# Substitutions in a minibinder against a PRC-barrel protein

The target is a PRC-barrel domain-containing protein from Bacillota.

Target sequence: MIKASDLRQREIINIADGKRLGFINDLDIDVEEGRIRAIIVPAPVKIFSVFGKGGDYVIPWEKIKKIGSDVILIELSEFTEPKKGI

Starting minibinder: NPPEDDPNAFRIRALVKPENADAFLDMLARVAKLLGYDFYPRIEDVDGEAVISFFIPEDVKFALILGPDNRYAFIFRDEDGKELAREEFRLN

However plausible, the structures and binding effects described here are computed predictions, not measurements.

## The binder's strands against the target

The first round tests p.Lys61Ala, replacing a binder lysine on strand 4 that rests against target Ser5 and forms a salt bridge with Asp6. Predicted binding is essentially unchanged, and the starting design remains the incumbent, the best design so far. Alanine only grazes target Ser5, suggesting that the salt bridge contributes little.

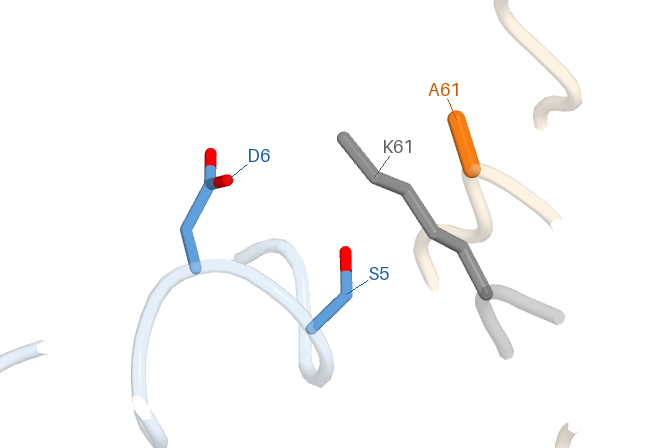
Binder p.Lys61Ala beside target Ser5 and Asp6, with the old side chain gray, the new one orange and target residues blue. Throughout, dashed lines are the polar contacts of just the one model drawn; the discussion ignores those that don't recur across predictions.

In round 2, p.Phe10Leu alters a strand 1 residue lying against target Ala4, Arg8, Ile24, Asn25 and Leu27. The modelled interaction gets weaker, and the incumbent stays. The variant cannot be placed reliably, but leucine may fill this patch less well than the ring does.

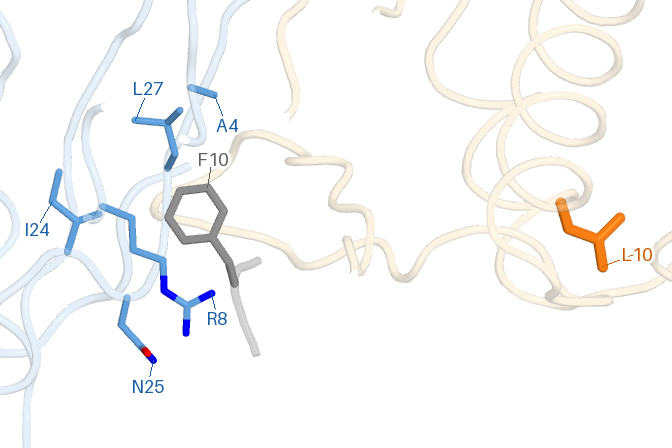
Binder p.Phe10Leu, overlaid on the earlier pose, near target Ala4, Arg8, Ile24 and Leu27.

Round 3 introduces p.Ala14Trp on the same strand, where alanine brushes target Ile29 and Val31. The substitution is expected to hurt and is dropped. No dependable pose emerges; there may be too little room for an indole beside the paired binder and target strands.

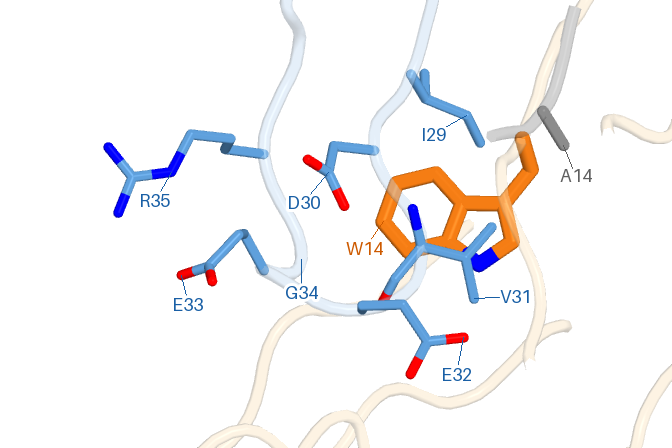
Binder p.Ala14Trp, overlaid on the earlier pose, near target Ile29 and Val31.

Round 4 makes p.Ile56Leu on strand 3, where isoleucine has only marginal contact with target Arg8. The variant comes out ahead in the prediction and becomes the incumbent. Leu56 settles against target Ser5 and makes a backbone hydrogen bond with Arg8. Since the two side chains are the same size, the gain probably reflects their different branching.

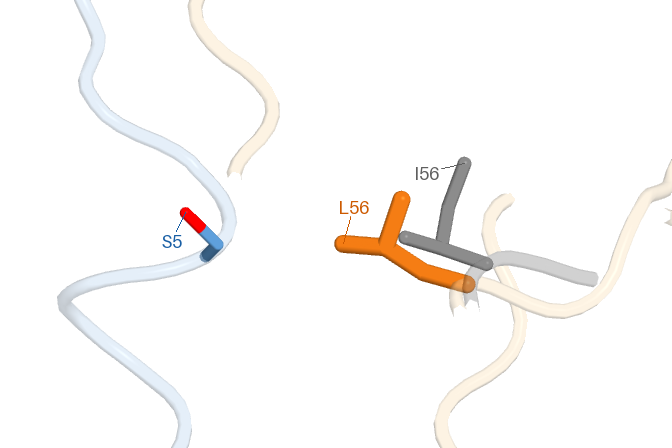
Binder p.Ile56Leu beside target Ser5.

Round 5 combines p.Phe10Gly, p.Ile12Leu and p.Leu15His on strand 1. In the incumbent, Phe10 touches target Arg8, Ile24 and Leu27, and Ile12 touches target Leu27 and Ile29. Leu15 lies against target Asp30 and Arg37 while pairing its backbone with Ile29 and Val31. The modelled interaction gets far weaker, and the set is discarded. There is no reliable pose and no way to apportion blame, although glycine both removes packing surface and tends to destabilize strands.

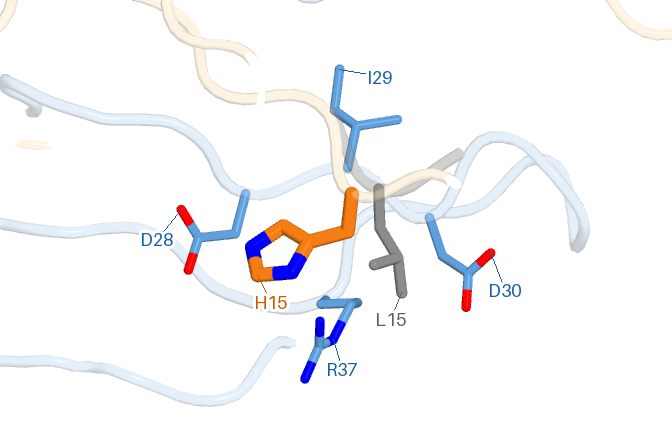
Binder p.Leu15His, overlaid on the earlier pose, near target Asp30 and Arg37.

Round 6 joins p.Phe10Leu with p.Asp26Ser and p.Lys61Ser. Binder Phe10 has the same partners, binder Asp26 on helix 1 makes no consistent target contact, and Lys61 now only skims target Ser5 and Asp6. The combination is predicted to diminish binding greatly and is not kept. Its placement is uncertain, so contacts cannot explain the loss.

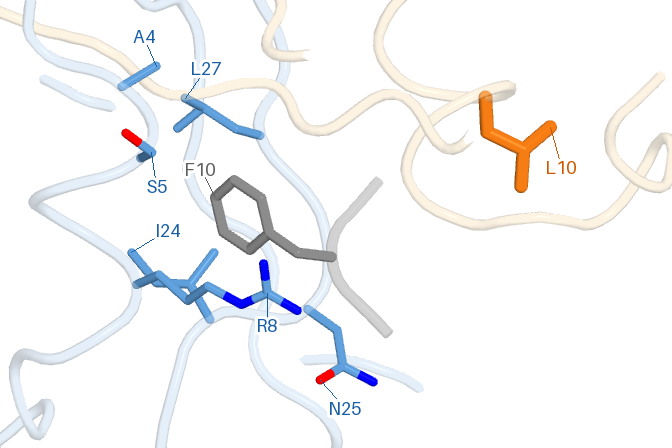
Binder p.Phe10Leu, overlaid on the earlier pose, near target Arg8, Ile24 and Leu27.

In round 7, p.Leu64Val shortens a strand 4 residue that touches target Gly34 and pairs its backbone with Ile2. The prediction is level, so leucine stays. Valine preserves the pairing and leans on target Ile2 instead, apparently an even trade.

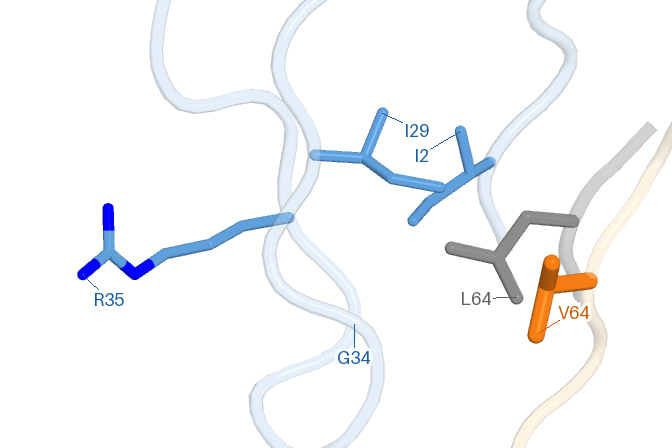
Binder p.Leu64Val near target Ile2 and Gly34.

Round 8 applies p.Phe10Leu alone to the incumbent, removing the ring from target Arg8, Ile24 and Leu27. The variant falls far behind in the prediction and is rejected. Again no trustworthy pose results, suggesting that this version of the interface depends on phenylalanine.

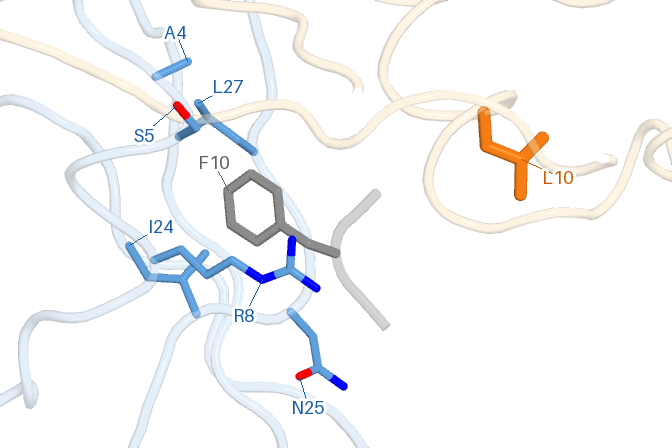
Binder p.Phe10Leu, overlaid on the earlier pose, among target Ala4, Arg8, Ile24 and Leu27.

Round 9 combines p.Phe10Leu, p.Arg13Asn and p.Lys61Ala. Binder Phe10 and Lys61 start with the contacts described for round 6, while Arg13 on strand 1 forms a salt bridge with target Asp28 and pairs its backbone with Leu27 and Ile29. The modelled interaction gets stronger, and all three substitutions enter the incumbent.

The binder shifts on the target. Asn13 keeps the backbone pairing and hydrogen-bonds to target Asp26 and Asp28, Leu10 meets target Ala4, Arg8, Asp26 and Leu27, and Ala61 lies against target Met1 and Lys3. Binder Leu56 moves from target Ser5 to Ala4. The new pose may accommodate a leucine that was unfavorable alone. The short amide of Asn13 plausibly helps, but its contribution is not isolated.

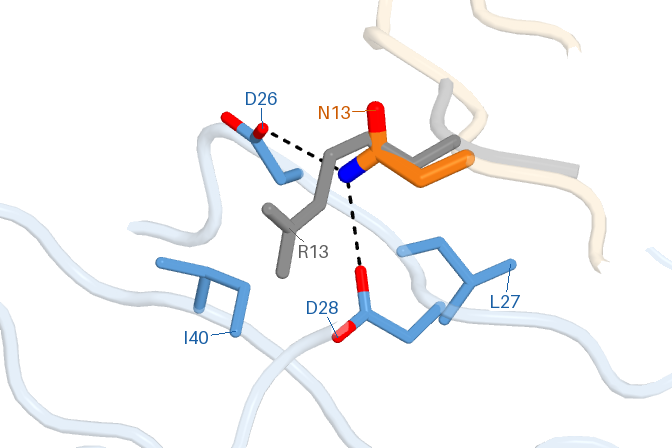
Binder p.Arg13Asn beside target Asp26, Leu27 and Asp28.

## The target's N-terminus and the region around Glu32

Round 10 tests p.Ala63Leu on strand 4, where alanine just reaches target Met1. It is predicted to diminish binding and is set aside. Leucine contacts target Lys3, but binder Leu10 loses target Arg8 and binder Arg77 loses target Met1, so the added bulk may disturb the fit elsewhere.

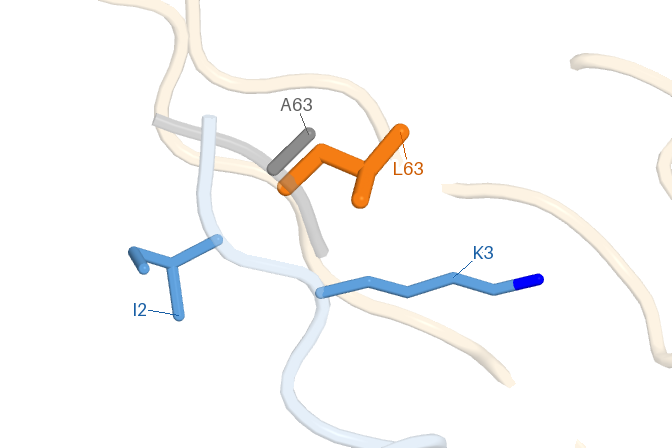
Binder p.Ala63Leu near target Ile2 and Lys3, with the old binder overlaid on the new pose.

In round 11, p.Tyr72His replaces a strand 5 tyrosine that hydrogen-bonds to the backbone of target Glu32 and touches Glu33. Predicted binding holds steady, and tyrosine is retained. Histidine lies against target Glu33 and Gly34, perhaps offsetting the lost bond.

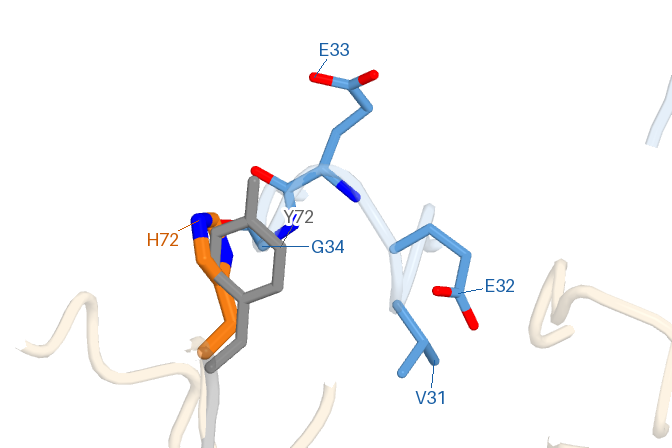
Binder p.Tyr72His near target Glu32, Glu33 and Gly34.

Round 12 makes p.Leu66Lys on strand 4, where leucine has no persistent target contact. The substitution is predicted to boost binding and is carried forward. Lysine hydrogen-bonds to the backbone of target Glu32, and binder Ala14, Leu64 and Ile75 gain contacts with target Ile29, Val31 and Met1, respectively, although binder Phe89 leaves Val31. A long, positively charged donor probably suits this acidic stretch.

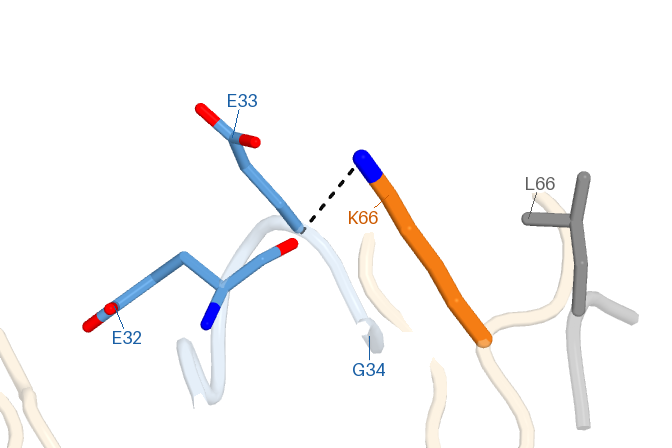
Binder p.Leu66Lys near target Glu32, Glu33 and Gly34.

## The paired strands and their flanks

Round 13 tests p.Leu10His, where leucine sits against target Ala4, Arg8 and Asp26. The modelled interaction gets much weaker, so leucine stays. Histidine still touches target Ala4 and Arg8, but binder Ala9 loses its backbone hydrogen bond to Arg8, and binder Leu56 and Ala61 lose target Ala4 and Met1. A polar ring seems ill suited to this packing site.

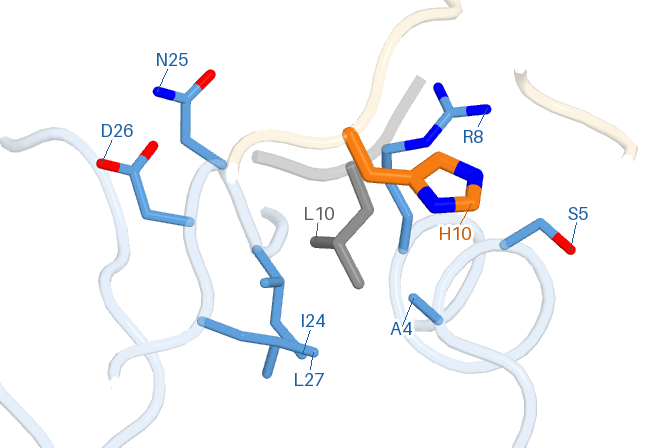
Binder p.Leu10His among target Ala4, Arg8 and Asp26.

In round 14, p.Lys17Arg changes a loop residue that touches target Glu32 and makes a backbone hydrogen bond with it. The variant draws level in the prediction and is not adopted. Arginine keeps these contacts and adds a salt bridge to Glu32, which may be worth little in competition with water.

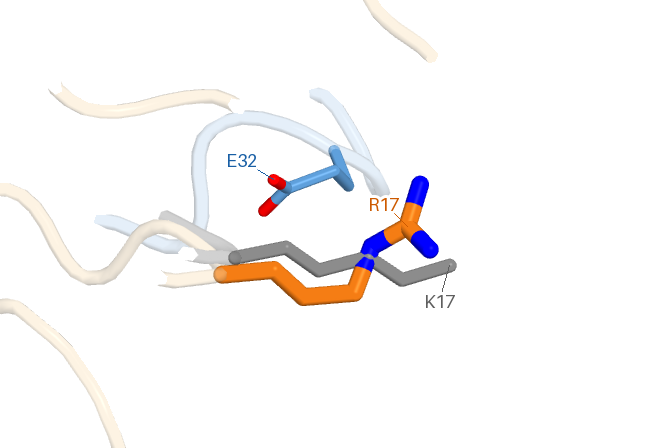
Binder p.Lys17Arg beside target Glu32.

Round 15 introduces p.Leu64His, where leucine now rests on target Val31 and Gly34. It is expected to hurt, and the incumbent stands. Histidine retains those neighbors and hydrogen-bonds to the Val31 backbone, but binder Ile12, Leu56 and Ile75 lose target Leu27, Ala4 and Met1, respectively. The new bond apparently cannot repay the lost nonpolar packing.

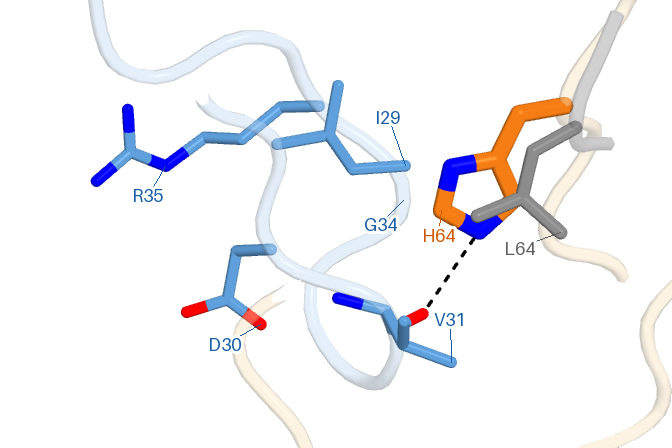
Binder p.Leu64His near target Val31 and Gly34.

Round 16 makes p.Leu10Tyr, again replacing the leucine against target Ala4, Arg8 and Asp26. The variant comes out behind in the prediction and is dropped. Tyrosine touches target Arg8 and Leu27, while binder Leu56 and Ala61 lose their packing near the target's N-terminus. Phenylalanine served in the earlier pose, so the difficulty may lie in the hydroxyl or in fitting a ring into the shifted interface.

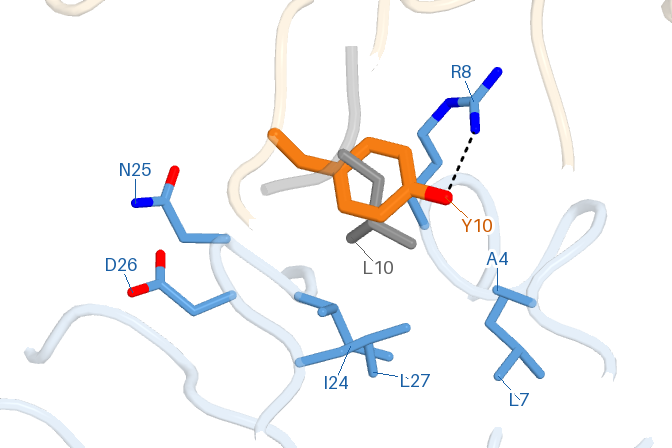
Binder p.Leu10Tyr among target Ala4, Arg8, Asp26 and Leu27.

In round 17, p.Ile12Tyr enlarges the strand 1 residue covering target Leu27 and Ile29. The modelled interaction gets weaker, and isoleucine is kept. Tyrosine retains target Leu27, reaches Ala4 and hydrogen-bonds to Arg8, but leaves Ile29. Binder Ala9, Leu10 and Ala14 also lose contacts, suggesting that the ring displaces its neighbors.

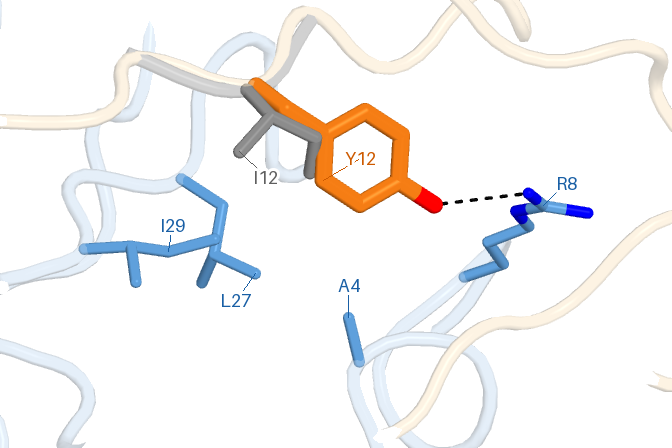
Binder p.Ile12Tyr among target Ala4, Arg8, Leu27 and Ile29.

Round 18 combines p.Pro7Val, p.Asn13Tyr and p.Leu56Phe. Binder Pro7, in a loop, grazes target Arg8; Asn13 hydrogen-bonds to target Asp26 and Asp28 and touches Ile86; and Leu56 rests on target Ala4. The set is predicted to diminish binding sharply and is discarded. Tyr13 keeps the backbone pairing and lies against target Asp26, Asp28 and Ile40, but without the side-chain hydrogen bonds. Val7 makes no lasting contact, and Phe56 scarcely reaches target Ala4. Lost polar bonds and poorer packing may both matter, but their effects cannot be separated.

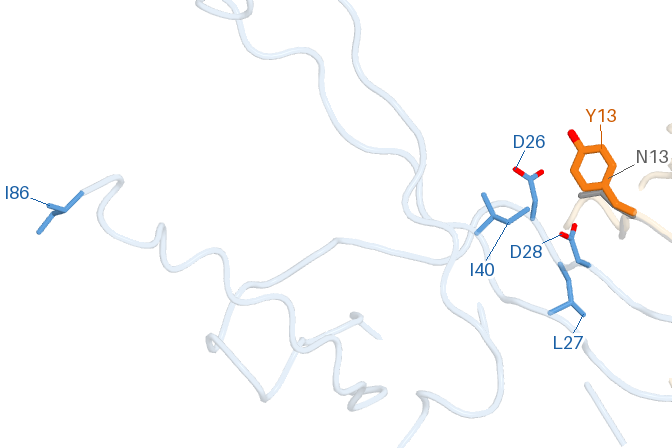
Binder p.Asn13Tyr near target Asp26, Asp28, Ile40 and Ile86.

Round 19 tests p.Ile75Tyr on strand 5, where isoleucine contacts target Met1. Predicted binding is about the same, and the incumbent remains. Tyrosine only brushes the methionine, implying that this contact is of minor importance.

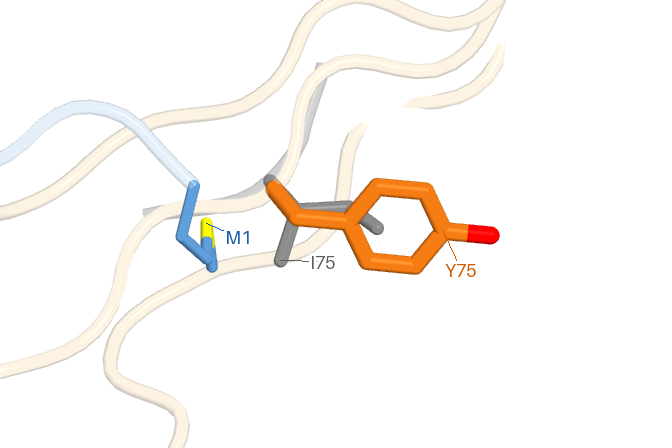
Binder p.Ile75Tyr beside target Met1.

## The interface as a whole

The best design overall is the incumbent from round 12, carrying p.Phe10Leu, p.Arg13Asn, p.Ile56Leu, p.Lys61Ala and p.Leu66Lys. It comes out far ahead of the starting design in the prediction, and its interface is modelled with confidence.

Final sequence: NPPEDDPNALRINALVKPENADAFLDMLARVAKLLGYDFYPRIEDVDGEAVISFFLPEDVAFALIKGPDNRYAFIFRDEDGKELAREEFRLN

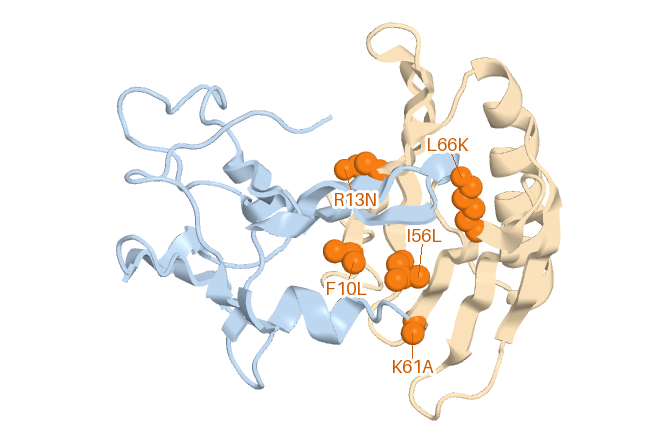
The final complex, with the target pale blue, the binder pale orange and side chains that differ from the start as orange spheres.

The predictions favor a binder whose first strand pairs, through the backbones of positions 11, 13 and 15, with target Asn25, Leu27, Ile29 and Val31. Along that strand they favor isoleucine at 12, a small residue at 14 and a nonpolar side chain at 10. The choice at 10 depends on context: phenylalanine is preferred in the original pose, and leucine comes out ahead only together with Asn13, which bonds to target Asp26 and Asp28, and Ala61.

On the flanks, the predictions favor binder Leu56 against target Ala4, small residues at 61 and 63 beside the target's N-terminus, leucine or valine at 64, and Lys66 reaching the backbone of target Glu32. Binder positions 17, 72 and 75 tolerate the alternatives tested.

The predictions disfavor histidine or tyrosine at binder position 10, histidine at 64, and added bulk at 12, 14 or 63. Against this target, a new hydrogen bond is not expected to help when it costs the surrounding packing.